# Fitting an Antibody to Bacterial Endonuclease V

How does an antibody grip a surface made mostly of leucine, alanine, valine and proline, with only a glutamate and a few glutamines for polar partners? That is the problem posed by this site on bacterial endonuclease V, a nucleic acid repair enzyme. All structures and binding effects here come from computation, not from the bench.

Target sequence: MLVALDVDYRVQGASAAGVVFRHWTDAAPARTCGAWVAQVEPYEPGAFFRRELPCLLAVLAEVQAPLRTVIVDGYVWLGEGEPGLGAHLHRALGGQVPVVGVAKKPFRAAPAVPVVRGGSQQPLFVTAIGTDTQAAAAQVAAMHGPHRLPTLLKLADRACRDAPTP

Starting antibody Fv: VH: QVQLVQSGAEVKKPGASVKVSCKVSGYLTILYITHWVRQAPGKGLEWMGGFSLVENKAIYAQKFQGRVTMTEDTSTDTAYMELSSLRSEDTAVYYCATSPYSTYWSSRFDPWGRGTLVTVSS VL: QSALTQPPSASGSPGQSVTISCTGTSSNIGNTDDISWYQQHPGKAPKLMIYEVSKRPSGVPDRFSGSKSGNTASLTVSGLQAEDEADYYCSSLDSSTGTIVFGTGTKVTVL

A model of the two together, with the target as the first chain:
Amino acid sequence: MLVALDVDYRVQGASAAGVVFRHWTDAAPARTCGAWVAQVEPYEPGAFFRRELPCLLAVLAEVQAPLRTVIVDGYVWLGEGEPGLGAHLHRALGGQVPVVGVAKKPFRAAPAVPVVRGGSQQPLFVTAIGTDTQAAAAQVAAMHGPHRLPTLLKLADRACRDAPTP
Amino acid sequence: QVQLVQSGAEVKKPGASVKVSCKVSGYLTILYITHWVRQAPGKGLEWMGGFSLVENKAIYAQKFQGRVTMTEDTSTDTAYMELSSLRSEDTAVYYCATSPYSTYWSSRFDPWGRGTLVTVSS
Amino acid sequence: QSALTQPPSASGSPGQSVTISCTGTSSNIGNTDDISWYQQHPGKAPKLMIYEVSKRPSGVPDRFSGSKSGNTASLTVSGLQAEDEADYYCSSLDSSTGTIVFGTGTKVTVL
């Protein structure tokens, strides 16, 4: 299974969502998972992963299926050899699961492959660990949808925002 | 997919300690909380506590606070429960079980180990 | 440490239905969806039958169903079969303590 993850931070905690699908080009998920995290770590500049990583692990625990690739909203690498959120997630999963990062904003030092989609002049920025970054970028480019953001990545964003606070 | 293999039966004297092991074999063990549940002969299930790798933290039932230590060794994927100052009423089958990681722990335990009989007798 | 209250026993004939109650408080039943049910045959480890009030794990037959109303959760076993003769336990997270509690257990006999 492929899983696209996103997190929505709120005053009371964080809503994490996972969109589970079989093929990169799928138009609809096999299913959607959610998790609520009541005790969110404070934001630390340069250590953003400390806040988001527990949220991602909580929703991944609900997937309960073999993971082929996990897709995060952000960077795997912030620079050559400098781990971002995706690299920290890959390490937390024992190095057993490829992680692809899809970021909406550039980060100058990041070794990202730009992906232009849907008539947008603003590319998506793809980084990866455990798989070839150029191959991952080609897969992101081929994902379903007529817009800059693929259908299933947009669904992950919407799912975490639309889930009610417990 | 996850399998839990527990250490063998133990016989202890009152006042001793016991350390029961539970090897967690499976996929992505960081995504699970390991719990310990005991059952005295002819009695019900009693939650003792659990350990989260993500939070590096144990939570214990109040009854066992101060007598129990729960740990997990990531190099061997083995959880441990150590119970000290043993009494005859600690004679029970001790189970390990797992739940999916969450920040509020859940009662959704699947799978369970086969159990480890600990007998406390003089 | 509190326990969830269950009847000590229940019985039914093959093909009938049996409902087991599990009564607690607002903090461990009424205000939570984290309610699970376990089946335990003699000499065996418990088996998860229901989680999150009413969800069945893969491989659990649909004749096992769960519900709750107020501070009482219920497990219903329909189409009762001889293999359903076992002990049954409910369990929940008590939000006031952050700890797991089990019910007192119910022995189901198939007549």

HC and LC denote the antibody's heavy and light chains, each numbered sequentially. The parent is the best design so far, and every variant is built from it and compared with it.

## Variant 1

Problem: Do you expect HC Tyr27→Trp with HC Pro100→Tyr to hold the target more firmly than the parent does?

Solution: No, less firmly, by prediction. In the parent, HC Tyr27 in CDR-H1 lies against target Pro66 and Leu67 and hydrogen-bonds to the Leu67 backbone, while HC Pro100 in CDR-H3 rests on target Ala61. The variant cannot be placed reliably. Either larger side chain may crowd the interface, but we cannot tell which. The parent stays.

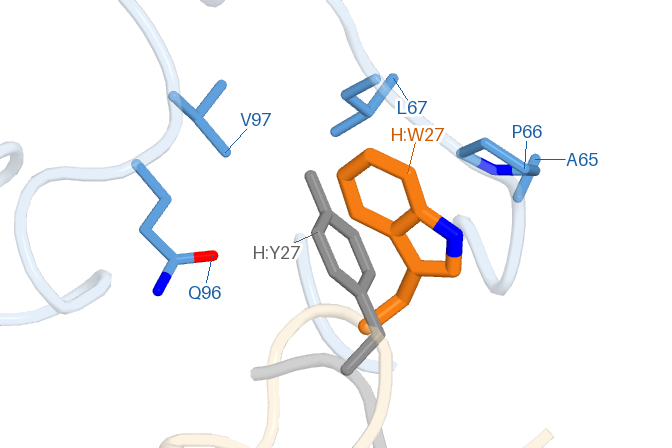
HC Tyr27→Trp beside target Pro66 and Leu67, with the old side chain gray, the new one orange and target residues blue. The close-ups each come from a single predicted structure, whose polar contacts are dashed; the discussion ignores those that don't recur across predictions.

## Variant 2

Problem: Can HC Tyr27→Asp with HC Tyr104→Trp be regarded as beneficial for predicted binding?

Solution: No, the pair is detrimental, and we keep the parent. Aspartate puts a charge where a ring covers nonpolar target Pro66 and Leu67, and tryptophan adds bulk where HC Tyr104, in CDR-H3, meets target Ala38. Either could be costly, and no dependable pose emerges to tell us more.

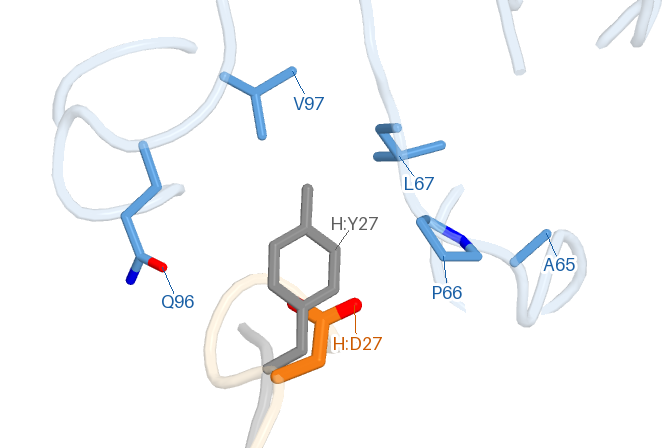
HC Tyr27→Asp, overlaid on the parent's pose, near target Pro66 and Leu67.

## Variant 3

Problem: Weaker or stronger in the model: the antibody with HC Leu28→Phe?

Solution: Weaker, so the parent stands. HC Leu28, in CDR-H1, nestles among target Leu67, Leu93, Gln96 and Val97. With phenylalanine, the binding position becomes uncertain. Both side chains are hydrophobic, so the likely trouble is shape: a broad, rigid ring may not fit where a branched chain does.

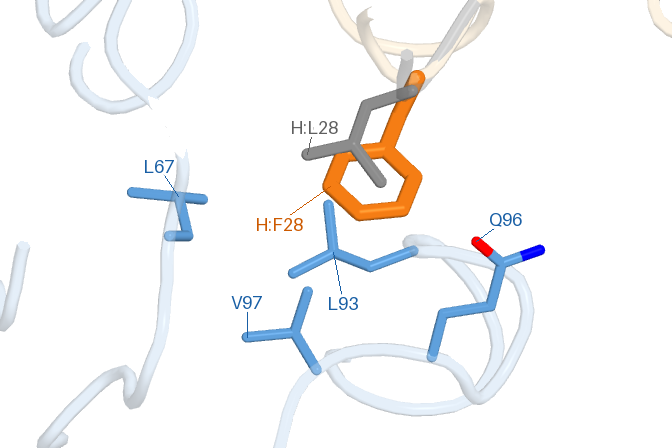
HC Leu28→Phe among target Leu67, Leu93, Gln96 and Val97.

## Variant 4

Problem: Predict the direction in which HC Glu55→Lys shifts affinity.

Solution: Downward; predicted affinity drops, and the mutation is discarded. HC Glu55, in CDR-H2, has no lasting contact with the target, yet reversing its charge leaves no trustworthy pose. The contacts do not explain this.

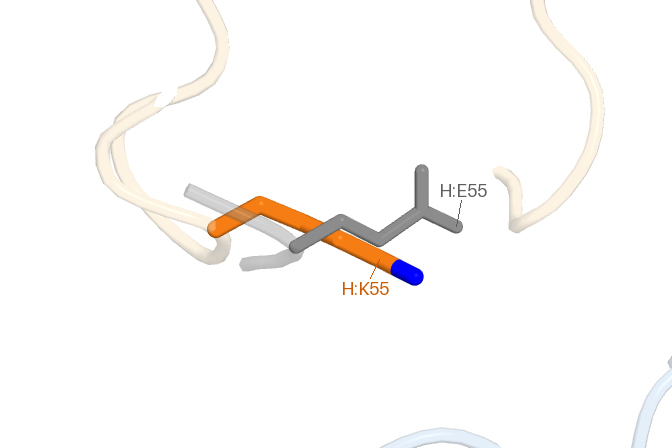
HC Glu55→Lys, with no target residue near enough to show.

## Variant 5

Problem: Does HC Tyr104→Glu improve complementarity at the modelled interface?

Solution: Yes, predicted binding improves, and this becomes the parent. The tyrosine lies against target Ala38, whereas glutamate only grazes Ala38 and Gln39. A polar side chain may suit this edge of the site better than a large ring.

Contacts also shift elsewhere. HC Tyr27 gains target Ala65 and HC Leu31 gains target Leu93, while HC Leu28 loosens from target Leu67 and Leu93, and HC Ile30 from target Ala92. The benefit may therefore come partly from a reseating of CDR-H1.

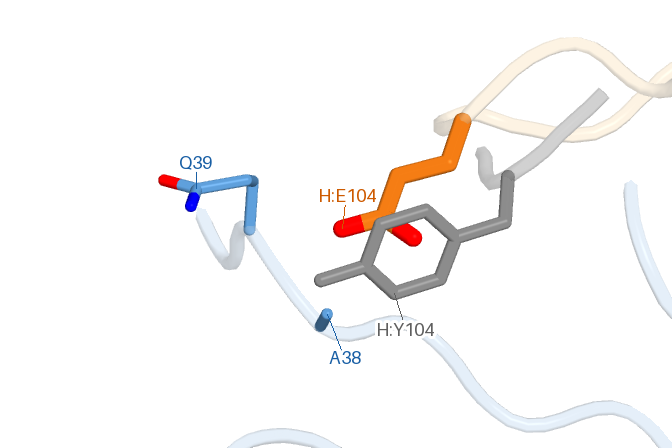
HC Tyr104→Glu beside target Ala38 and Gln39.

## Variant 6

Problem: Is the antibody predicted to bind better with HC Trp105→Phe and LC Asp34→Ser?

Solution: Yes, better, and both mutations carry forward. One shrinks a ring in CDR-H3 and the other removes a charge from CDR-L1. Neither position steadily touches the target before or after, so any benefit is presumably indirect, and we cannot assign it to either.

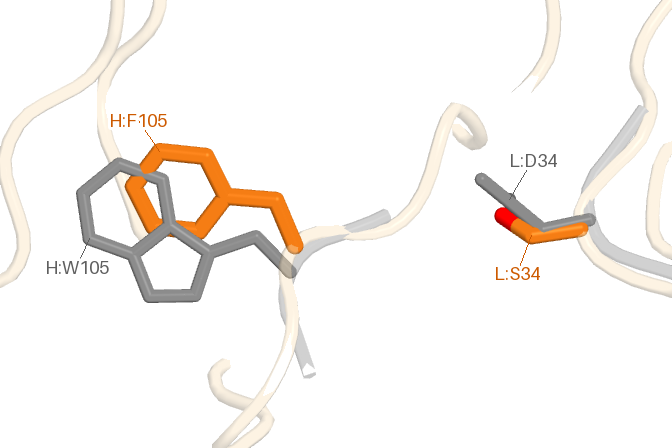
HC Trp105→Phe and LC Asp34→Ser, with no target residue close enough to draw.

## Variant 7

Problem: Would you expect a firmer hold from HC Leu28→Asn, HC Tyr101→Phe, HC Arg108→Lys and LC Ile100→Val together?

Solution: No, the predicted hold is far less firm, and the parent remains. In that parent, HC Leu28 touches target Leu93, Gln96 and Val97. In CDR-H3, HC Tyr101 covers target Leu57 and Ala58, and HC Arg108 forms a salt bridge with target Glu62. LC Ile100 makes no steady contact.

The variant has no reliable pose. It puts a polar amide in a greasy niche, removes a hydroxyl and swaps guanidinium for an amine, any of which might contribute.

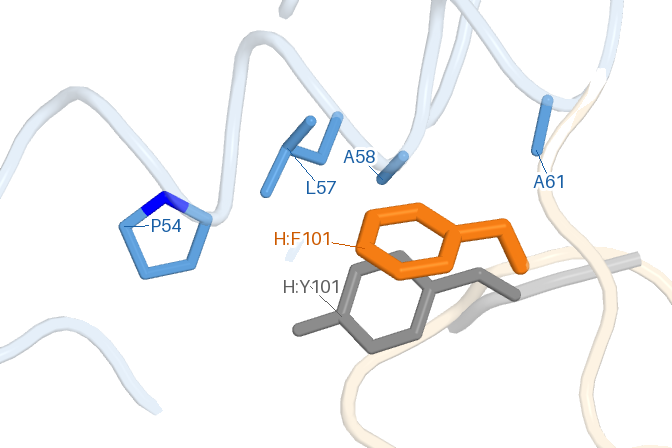
HC Tyr101→Phe, overlaid on the parent's pose, near target Pro54, Leu57 and Ala58.

## Variant 8

Problem: Should HC Leu28→Phe with HC Leu31→Gly count as beneficial in the model?

Solution: No, it is severely detrimental, and both mutations are dropped. HC Leu31, in CDR-H1, spans target Leu57, Leu60, Ala61 and Leu93, and glycine has no side chain to fill that space. No convincing pose is found. The missing leucine plausibly matters, but HC Phe28 is already unfavorable alone, so glycine cannot take all the blame.

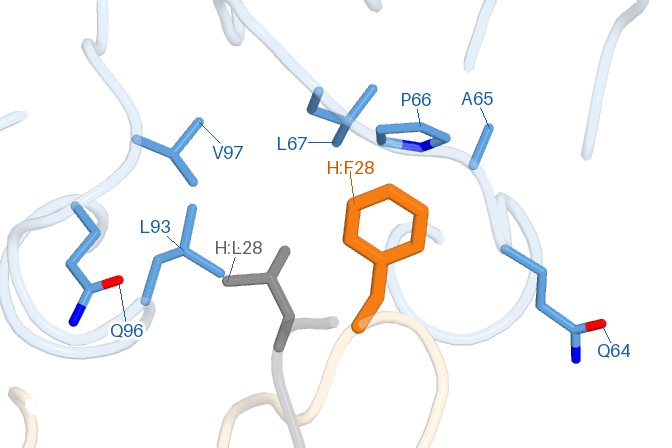
HC Leu28→Phe near target Leu67, Leu93, Gln96 and Val97.

## Variant 9

Problem: With HC Tyr101→Leu, is predicted binding weaker or stronger?

Solution: Much weaker, so tyrosine stays. Its ring lies over target Leu57 and Ala58, and with leucine the complex cannot be modelled with confidence. This single mutation suggests that hydrophobicity is not enough here: the helix surface may need tyrosine's reach and flat face.

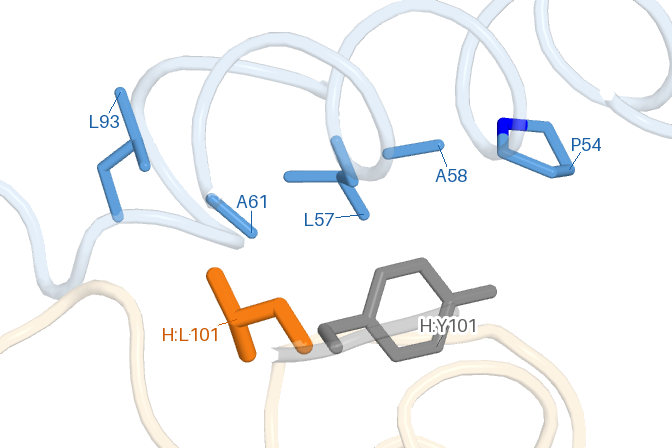
HC Tyr101→Leu near target Pro54, Leu57 and Ala58.

## Variant 10

Problem: Which way do you predict HC Ile30→Val moves affinity?

Solution: Upward; computed affinity rises, and valine joins the parent. Both side chains only brush target Ala92 and Leu93 from CDR-H1, so the contacts offer no clear explanation. Perhaps losing one carbon lets the loop settle more comfortably.

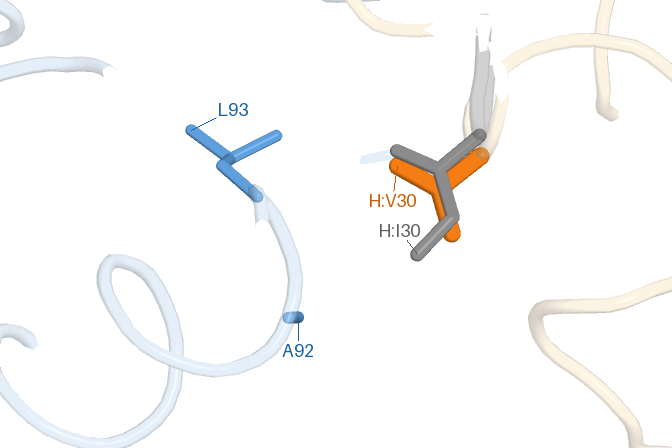
HC Ile30→Val beside target Ala92 and Leu93.

## Variant 11

Problem: Do HC Leu28→Met and HC Tyr101→Trp improve the modelled fit?

Solution: No, predicted binding worsens sharply, and the parent is retained. Methionine keeps target Leu93 and Val97 but loses Gln96. Tryptophan keeps target Pro54 and Leu57 but loses Ala58.

HC Tyr27 gains target Gln64 but gives up its hydrogen bond to target Leu67, while HC Val54 leaves target Leu57 and HC Pro100 leaves target Ala61. Together, the new shapes seem to unseat their neighbors.

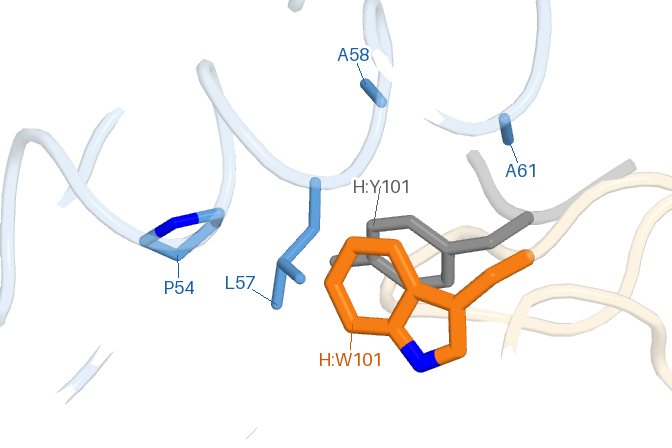
HC Tyr101→Trp near target Pro54, Leu57, Ala58 and Ala61.

## Variant 12

Problem: Does the model bind the target better with HC Leu53→Lys, LC Asn31→Gly, LC Asp33→Asn and LC Leu93→Arg?

Solution: Yes, better, and all four enter the parent. These positions, in CDR-H2, CDR-L1 and CDR-L3, have no persistent target contact in either design. The set makes the antibody more positive and could alter loop shape, but the contacts reveal neither a cause nor a responsible mutation.

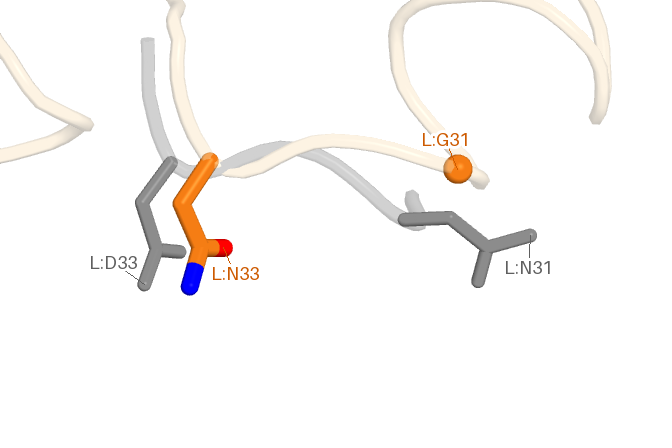
LC Asp33→Asn and LC Asn31→Gly, with no target residue near enough to show.

## Variant 13

Problem: What do you think: do HC Val30→Ile and HC Pro100→Gly give a firmer predicted grip?

Solution: No, a less firm one, and the parent holds. Isoleucine meets target Leu93 as valine now does, but glycine scarcely reaches target Ala61, where proline sits snugly. HC Tyr32 gains a hydrogen bond to the target Ala61 backbone, and HC Thr103 gains target Pro54. However, HC Tyr27 loses its hydrogen bond, and HC Leu28 loses target Leu93 and Gln96.

Glycine may loosen the loop, but this variant also undoes the favorable valine mutation, so the cause is ambiguous.

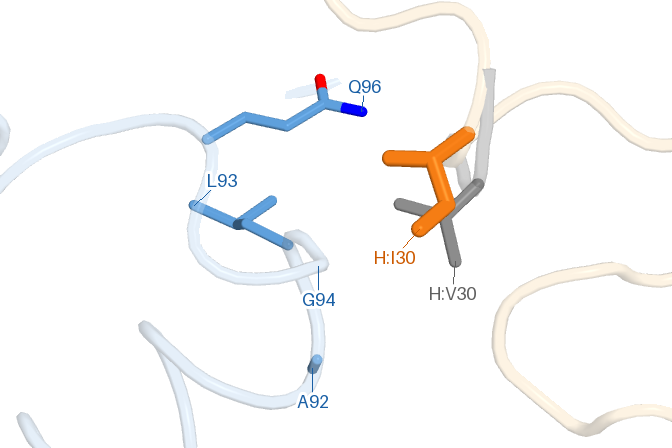
HC Val30→Ile near target Ala92, Leu93 and Gln96.

## Variant 14

Problem: Can HC Glu104→Ser be called beneficial for predicted engagement?

Solution: No, it is essentially inconsequential, and glutamate stays. In this parent, glutamate rests against target Gln39, which serine just skims. Neither the charge nor the closer contact seems essential, which suggests that the earlier gain owes more to removing tyrosine.

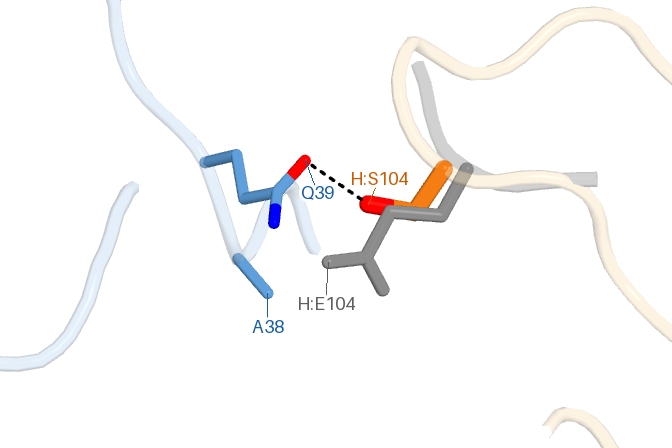
HC Glu104→Ser beside target Ala38 and Gln39.

## What the target wants

The best design is variant 12, with a confidently modelled interface and far better predicted binding than the start. It carries HC Val30, Lys53, Glu104 and Phe105, and LC Gly31, Asn33, Ser34 and Arg93.

Final antibody Fv: VH: QVQLVQSGAEVKKPGASVKVSCKVSGYLTVLYITHWVRQAPGKGLEWMGGFSKVENKAIYAQKFQGRVTMTEDTSTDTAYMELSSLRSEDTAVYYCATSPYSTEFSSRFDPWGRGTLVTVSS VL: QSALTQPPSASGSPGQSVTISCTGTSSNIGGTNSISWYQQHPGKAPKLMIYEVSKRPSGVPDRFSGSKSGNTASLTVSGLQAEDEADYYCSSRDSSTGTIVFGTGTKVTVL

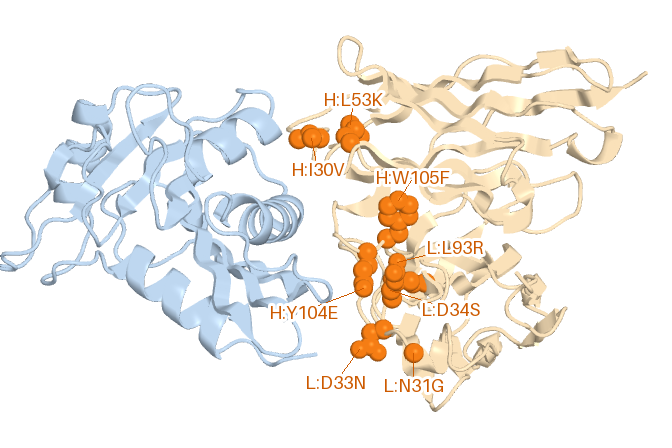
The whole final complex, with the target pale blue, the antibody pale orange and side chains that differ from the start as orange spheres.

The predictions favor preserving a closely fitted, largely hydrophobic heavy-chain core. HC Tyr27 covers target Ala65, Pro66 and Leu67 and bonds to the Leu67 backbone. Branched aliphatic side chains at HC 28 and 31 flank target Leu93, with HC Leu31 also reaching target Leu57, Leu60 and Ala61. HC Tyr101 covers target Pro54, Leu57 and Ala58. Compact HC Val54, Pro100 and Thr103 meet target Leu57, Ala61 and Val37, respectively, and HC Arg108 pairs with target Glu62.

At the rim, the predictions favor valine over isoleucine at HC 30 and a polar side chain over tyrosine at HC 104. They argue most clearly against phenylalanine at HC 28, leucine at HC 101 and lysine at HC 55. Other core replacements fare poorly too, though only tested in combination. The computed gains come from leaving that core intact and adjusting the edge and the surrounding loops.